Nanobody variants against CutA

The target is the cation tolerance protein CutA from Colwelliaceae. The site combines a loop bearing charged and aromatic side chains with neighboring strands that present tyrosine, tryptophan and several acidic residues.

Target sequence: MFQLIMCTCPDISNAKLIAKHLIQEKLAACVNIIPNVISVYRWQDNIECDEEIQLIIKTQTDKFNDVASEIKRLHRYDTPEIIAMNIQQGDNSYLNWITESLK

Starting nanobody sequence: QLQLQESGPGLVKPSETLSLTCTVSGGSITSSDKTWGWIRQPPGKGLEWIGHIFLTGYPSYNPSLENRVTISVDTSKNQFSLKLSSVTAADTAVYYCARIIVGRGEEVSVAVRGQGTLVTVSS

Predicted complex (target, then binder):
């Protein structure tokens, strides 16, 4: 089973640090870093609007706990956004590449 | 229960370096708690954030102090420290070490604080 893990970061340097470690530890095959994301949320009764960085992490379902643990270790927020979506379907050659990258 | 205790000299001469150590007990500095820092309260004034450090990463310092402040971690001793160089009488304060919570948007708050130690800058 293959999985996308979504995580937002406060800035590009934190995003790159997390992405690099996930690849180095073979916890992800690829990480997209999408800059210029506008995040709107409530914090202490105020509506906040911040620029953040979106990570999209391509991996296998059995890597979730290890990916989440590494993100929590490196992420500057105490409670970072770490949510997953199952990949229902993918090109077989690409999915095989993900599997081989995580060996 | 996580507990933090400051230690270090209570008297520092002007122009010298203030150096404090925080010892963490009742838990590990390397656990899921990743952000540790220092705050101070000058006499008759409110609390002032000095800075904090991620266990694995970069420190973040109060811009008014950043050229004089160093925060470091010694995981083998379960400690973190503060050095504040070139002190003046304005640096006289009660200094507290703390477990820092960094929220979204990099909002900072204090989860656990030590009892505090008075540091006086005087000749």
């Amino acid at each position: 089973m293959f999985q996308l893990i979504m995580c937002t970061c406060p800035d590009i340097s934190n995003a790159k640090l997390i992405a690099k470690h996930l690849i180095q530890e073979k916890l992800a095959a690829c990480v997209n870093i999408i800059p210029n994301v506008i995040s709107v949320y409530r914090w202490q009764d105020n509506i906040e609007c911040d620029e953040e960085i979106q990570l999209i992490i391509k991996t296998q379902t059995d890597k979730f706990n290890d990916v989440a643990s590494e993100i929590k270790r490196l992420h500057r927020y105490d409670t970072p956004e770490i949510i997953a979506m199952n990949i229902q379907q993918g090109d077989n050659s690409y999915l095989n590449w993900i599997t081989e990258s995580l060996k | 229960q996580l507990q933090l205790q400051e230690s270090g000299p209570g008297l520092v001469k002007p122009s010298e370096t203030l150096s404090l150590t925080c010892t963490v007990s009742g838990g590990s500095i390397t656990s899921s708690d990743k952000t540790w820092g220092w705050i101070r309260q000058p006499p008759g004034k409110g609390l002032e954030w000095i800075g904090h450090i991620f266990l694995t990463g970069y420190p973040s310092y109060n811009p008014s102090l950043e050229n004089r402040v160093t925060i470091s971690v010694d995981t083998s001793k379960n400690q973190f420290s503060l050095k504040l160089s070139s002190v003046t009488a304005a640096d006289t304060a009660v200094y507290y070490c703390a477990r820092i919570i960094v929220g979204r948007g990099e909002e900072v708050s204090v989860a656990v604080r030590g009892q505090g130690t008075l540091v006086t800058v005087s000749s």

All structures and changes in binding here come from computation, not measurement. Residues are numbered sequentially along each chain, not by an antibody scheme. Each step makes one or more swaps in the incumbent, the best design so far, and is compared with it.

At the start, the nanobody's CDR3 supplies most of the contacts. In CDR1, K34 hydrogen-bonds to the backbone of target K72, H75 and Y77, and in CDR2, F54 rests against target R76.

The first step swaps I to L at position 101, V to K at position 102 and G to Q at position 103, and the variant is predicted to bind more weakly. In the incumbent's CDR3, I101 lies against target D78, the V102 backbone hydrogen-bonds to that same residue, and G103 grazes target Y77. The variant cannot be placed reliably on the target, and no single swap can be blamed.

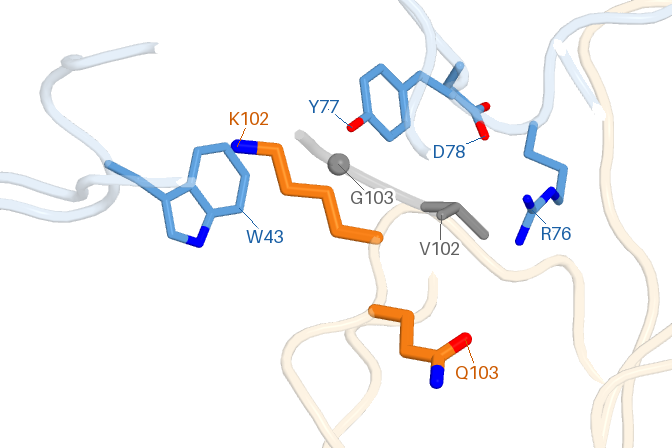
V to K at position 102 and G to Q at position 103 are laid onto the incumbent's pose, with old side chains gray, new ones orange, and target W43, R76, Y77 and D78 blue. Throughout, dashed lines are the polar contacts of just the one model drawn; the discussion ignores those that don't recur across predictions.

With R to Q at position 104, predicted affinity decreases. This CDR3 arginine forms salt bridges with target E52 and E81, hydrogen-bonds to T8 and lies against Y41 and Y77. Glutamine is shorter and neutral, so it probably cannot satisfy this acidic pocket, though the modelled complex is too uncertain to show its contacts.

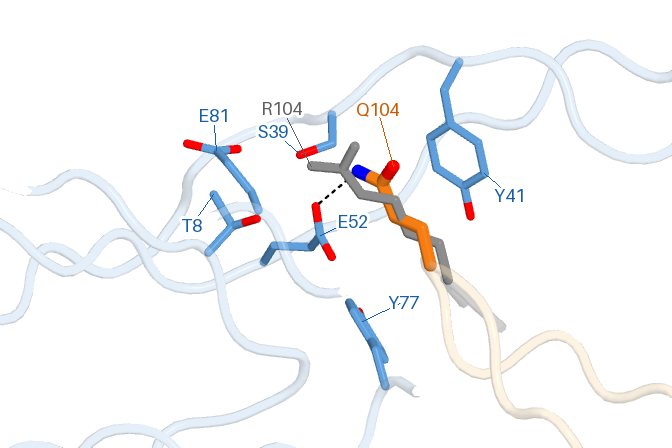
R to Q at position 104 is shown with target T8, Y41, E52, Y77 and E81.

Next door, G to W at position 105 is inferior by the score. The glycine backbone hydrogen-bonds to target Y41 and Y77, while the tryptophan variant has no dependable placement. A large ring may not fit where the main chain comes so close to the target.

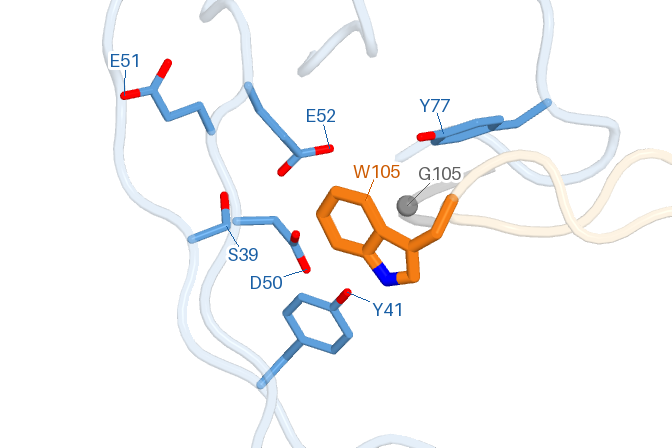
G to W at position 105 is shown with target Y41, D50, E52 and Y77.

Swapping R to K at position 99, in CDR3, leaves predicted affinity about the same, and the incumbent stays. Arginine makes a salt bridge with target D78, whereas lysine has no steady partner. Elsewhere, binder V102 gains contact with target Y77. The bridge itself seems dispensable, at least while a positive charge remains.

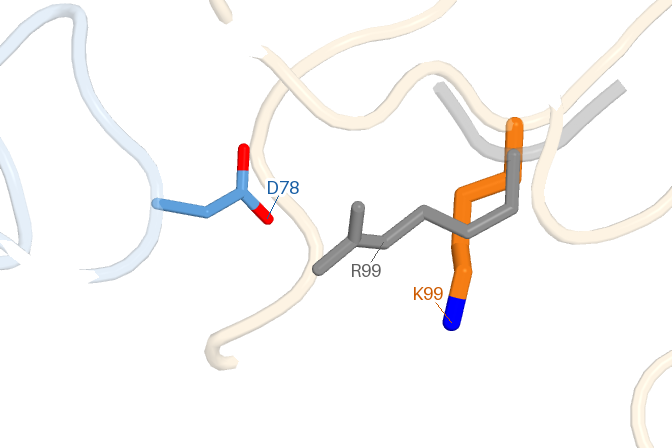
R to K at position 99 is shown with target D78.

A variant with R to P at position 104 is predicted to bind worse. Proline offers no charge to replace the arginine's pairing with target E52 and E81, and it may also distort the loop. No reliable bound arrangement emerges.

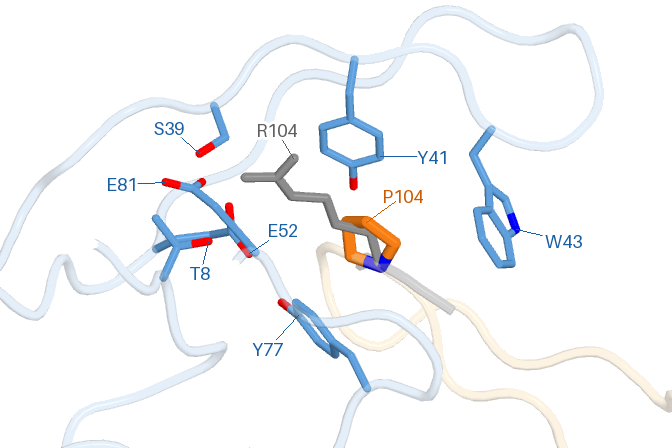
R to P at position 104 is shown with target Y41, W43, E52, Y77 and E81.

The next step combines K to H at position 34, G to W at position 105 and E to Y at position 107, and predicted affinity decreases. The original residues meet the target's loop backbone, its tyrosines and its W43, respectively, and the new contacts are uncertain. The tryptophan swap is unfavorable alone, so this step says little about the other two.

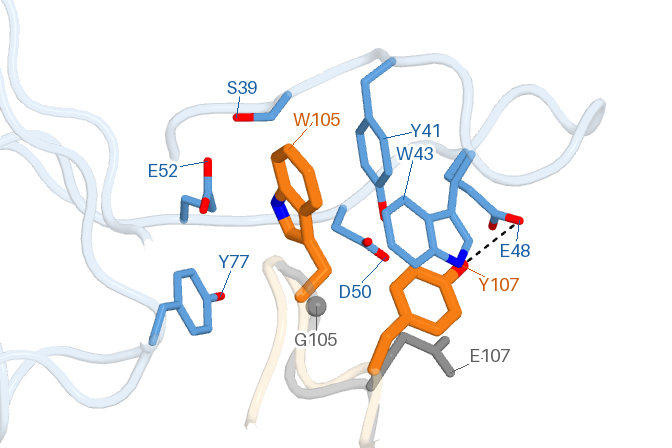
G to W at position 105 and E to Y at position 107 are shown with target Y41, W43, E48 and Y77.

By the score, R to I at position 104 is inferior. Isoleucine is hydrophobic but cannot reproduce the arginine's polar bonds to target T8, E52 and E81, and the variant finds no clear seat. Nonpolar surface alone appears insufficient here.

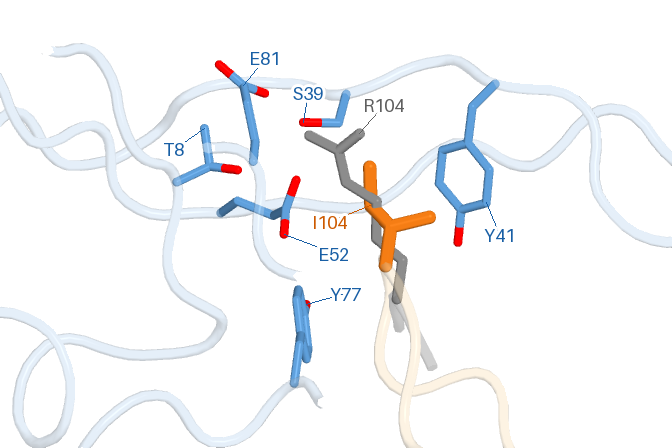
R to I at position 104 is shown with target T8, Y41, E52, Y77 and E81.

With E to H at position 107, the nanobody is predicted to bind more tightly and becomes the incumbent. The CDR3 glutamate lies against target W43 but brings its negative charge close to target E48. Histidine keeps the W43 contact while touching and hydrogen-bonding to E48, so it plausibly turns a repulsion into an attraction. Binder Y58 also settles against target R76, and binder V102 against target Y77.

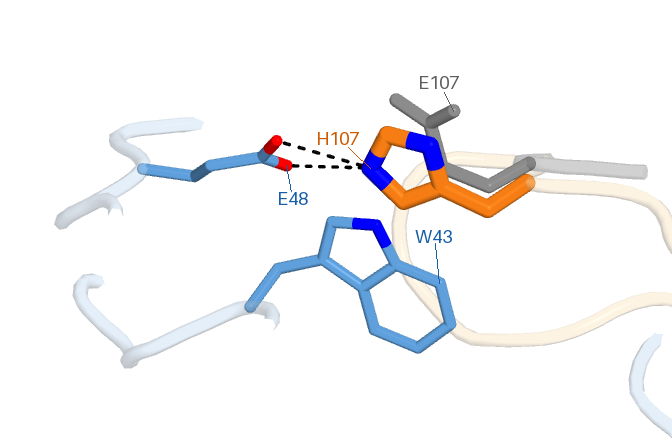
E to H at position 107 is shown with target W43 and E48.

In CDR2, F to L at position 54 makes little difference to predicted binding and is not kept. Both side chains rest on target R76, which suggests that this contact does not require an aromatic ring.

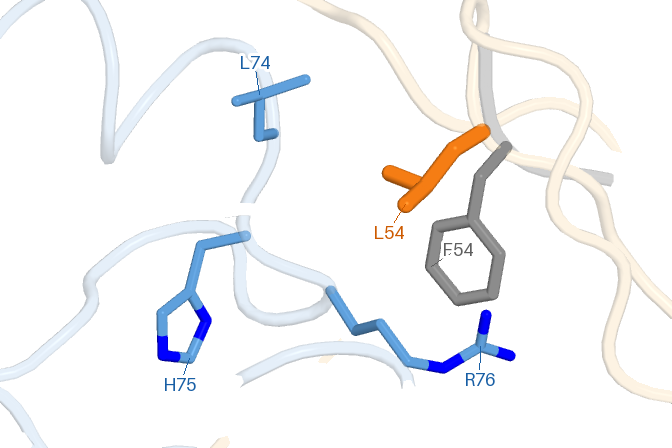
F to L at position 54 is shown with target L74, H75 and R76.

After R to S at position 104, predicted affinity decreases sharply. The variant's placement is unreliable, but small, neutral serine presumably gives up both the salt bridges to target E52 and E81 and the packing against Y41 and Y77.

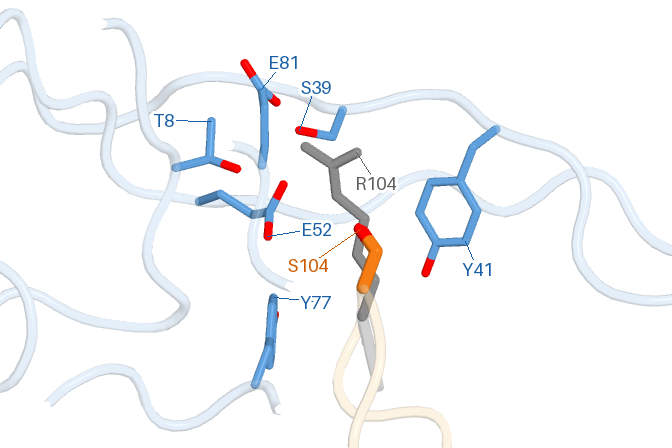
R to S at position 104 is shown with target T8, Y41, E52, Y77 and E81.

Swapping H to M at position 107 gives a design predicted to bind worse. Methionine still lies against target W43 but loses the histidine's packing and hydrogen bond with E48. The histidine's value therefore seems to go beyond removing a negative charge.

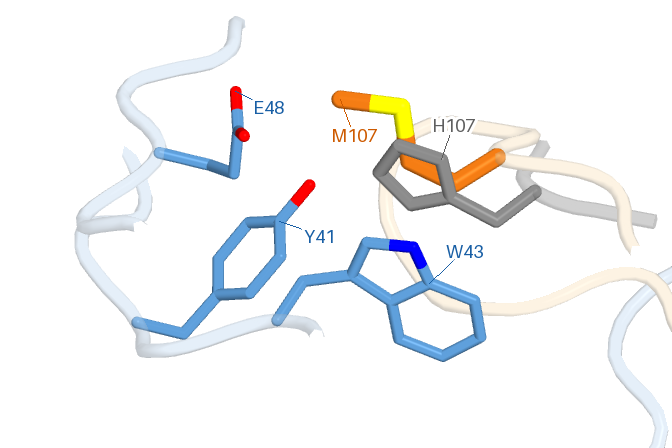
H to M at position 107 is shown with target Y41, W43 and E48.

Together, V to M at position 102, R to M at position 104 and G to V at position 105 are inferior by the score. The original residues tie CDR3 to target D78, the acidic pocket and the tyrosines, and the variant yields no trustworthy complex. Losing the arginine could be explanation enough, but the effects cannot be separated.

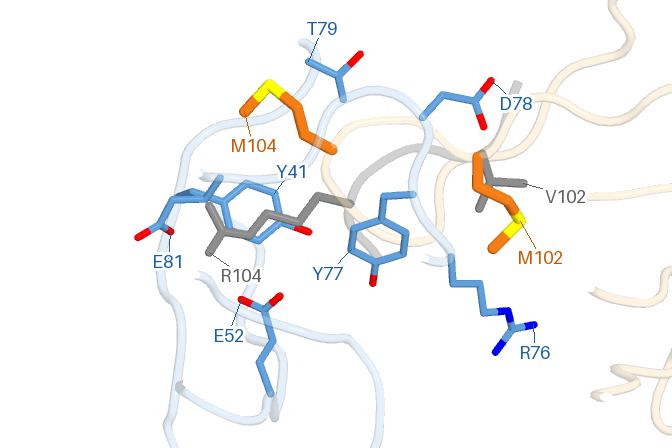
R to M at position 104 and V to M at position 102 are shown with target Y41, E52, Y77, D78 and E81.

With L to F at position 55, predicted affinity increases, and this variant takes over as the incumbent. The CDR2 leucine has no steady target contact, while phenylalanine just brushes target R73. Binder Y58 also gains a hydrogen bond to target D11. So light a touch hardly explains the result, and a small shift of CDR2 may contribute.

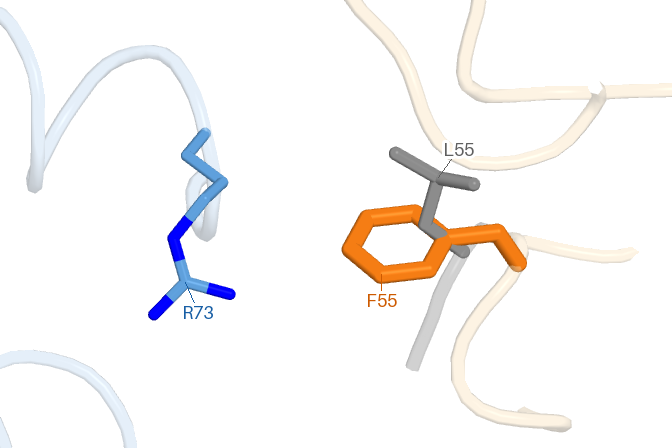
L to F at position 55 is shown with target R73.

The next step swaps F to H at position 54, G to Y at position 103 and E to G at position 106, and the design is predicted to bind better. All three carry forward. F54 lies against target L74, H75 and R76, whereas H54 keeps the L74 contact and hydrogen-bonds to the backbone of R73 and H75. Position 103 goes from skimming target Y77 to resting a ring against W43. Binder E106, initially salt-bridged to target R76 but close to the like-charged D11, by now only grazes P10, R76 and Y77, and glycine retains just the faint Y77 contact. Binder V102 also packs against target R76. The new hydrogen bonds, aromatic packing and removal of a charge could each help, but none is tested alone.

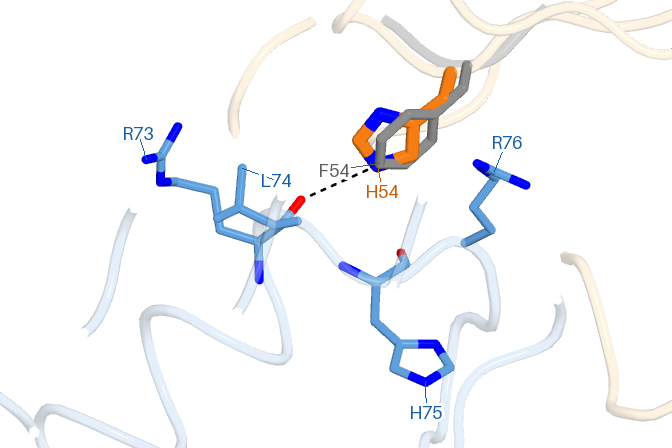
F to H at position 54 is shown with target R73, L74, H75 and R76.

On its own, V to K at position 102 gives a nanobody predicted to bind more weakly. The backbone hydrogen bonds to target D78 survive, but the valine's packing against R76 and Y77 disappears. A flexible, positive side chain probably suits a surface beside an arginine less well than a compact hydrophobic one does.

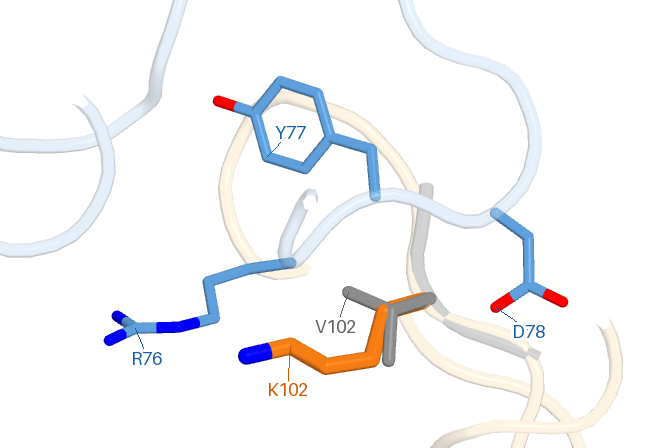
V to K at position 102 is shown with target R76, Y77 and D78.

Predicted affinity decreases with R to M at position 99. The salt bridge to target D78 goes, and methionine makes no lasting contact. Binder K34 also loses its packing against D78 and its hydrogen bonds to the backbone of target K72 and H75. Since lysine at 99 lacks the bridge without an evident cost, albeit in an earlier incumbent, the likelier cause is the lost positive charge or the disturbance of K34.

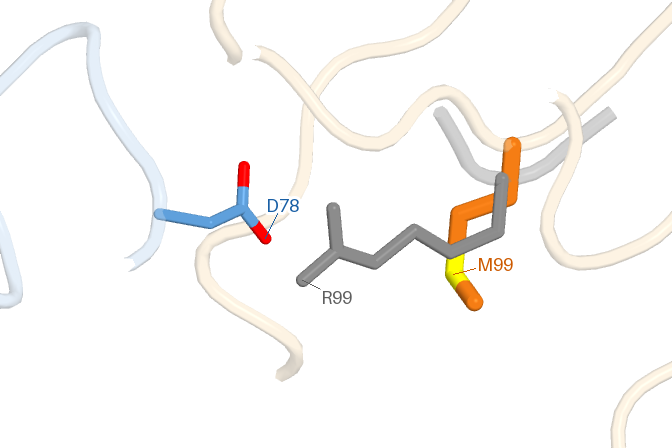
R to M at position 99 is shown with target D78.

The best design overall carries F to H at position 54, L to F at position 55, G to Y at position 103, E to G at position 106 and E to H at position 107. It is predicted to bind far more tightly than the start, with moderate confidence in its modelled interface.

Final nanobody sequence: QLQLQESGPGLVKPSETLSLTCTVSGGSITSSDKTWGWIRQPPGKGLEWIGHIHFTGYPSYNPSLENRVTISVDTSKNQFSLKLSSVTAADTAVYYCARIIVYRGGHVSVAVRGQGTLVTVSS

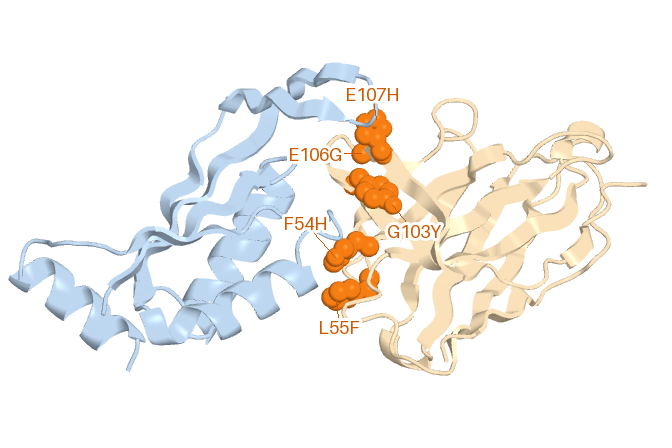
The whole final complex is shown with the target pale blue, the binder pale orange and the side chains that differ from the start as orange spheres.

Against this target, the predictions favor a CDR3 anchored by arginine at 104, reaching target E52 and E81. Around it they prefer compact, hydrophobic valine at 102, glycine at 105, and histidine at 107, which both meets target W43 and hydrogen-bonds to E48. A positive residue at 99 is favored near target D78, with binder K34 holding the nearby target backbone. Phenylalanine is preferred over leucine at 55, while histidine at 54, tyrosine at 103 and glycine at 106 are supported only as a set. The predictions argue against replacing the arginine at 104, and against bulk at 105, lysine at 102, methionine at 99, or an acidic or purely nonpolar side chain at 107.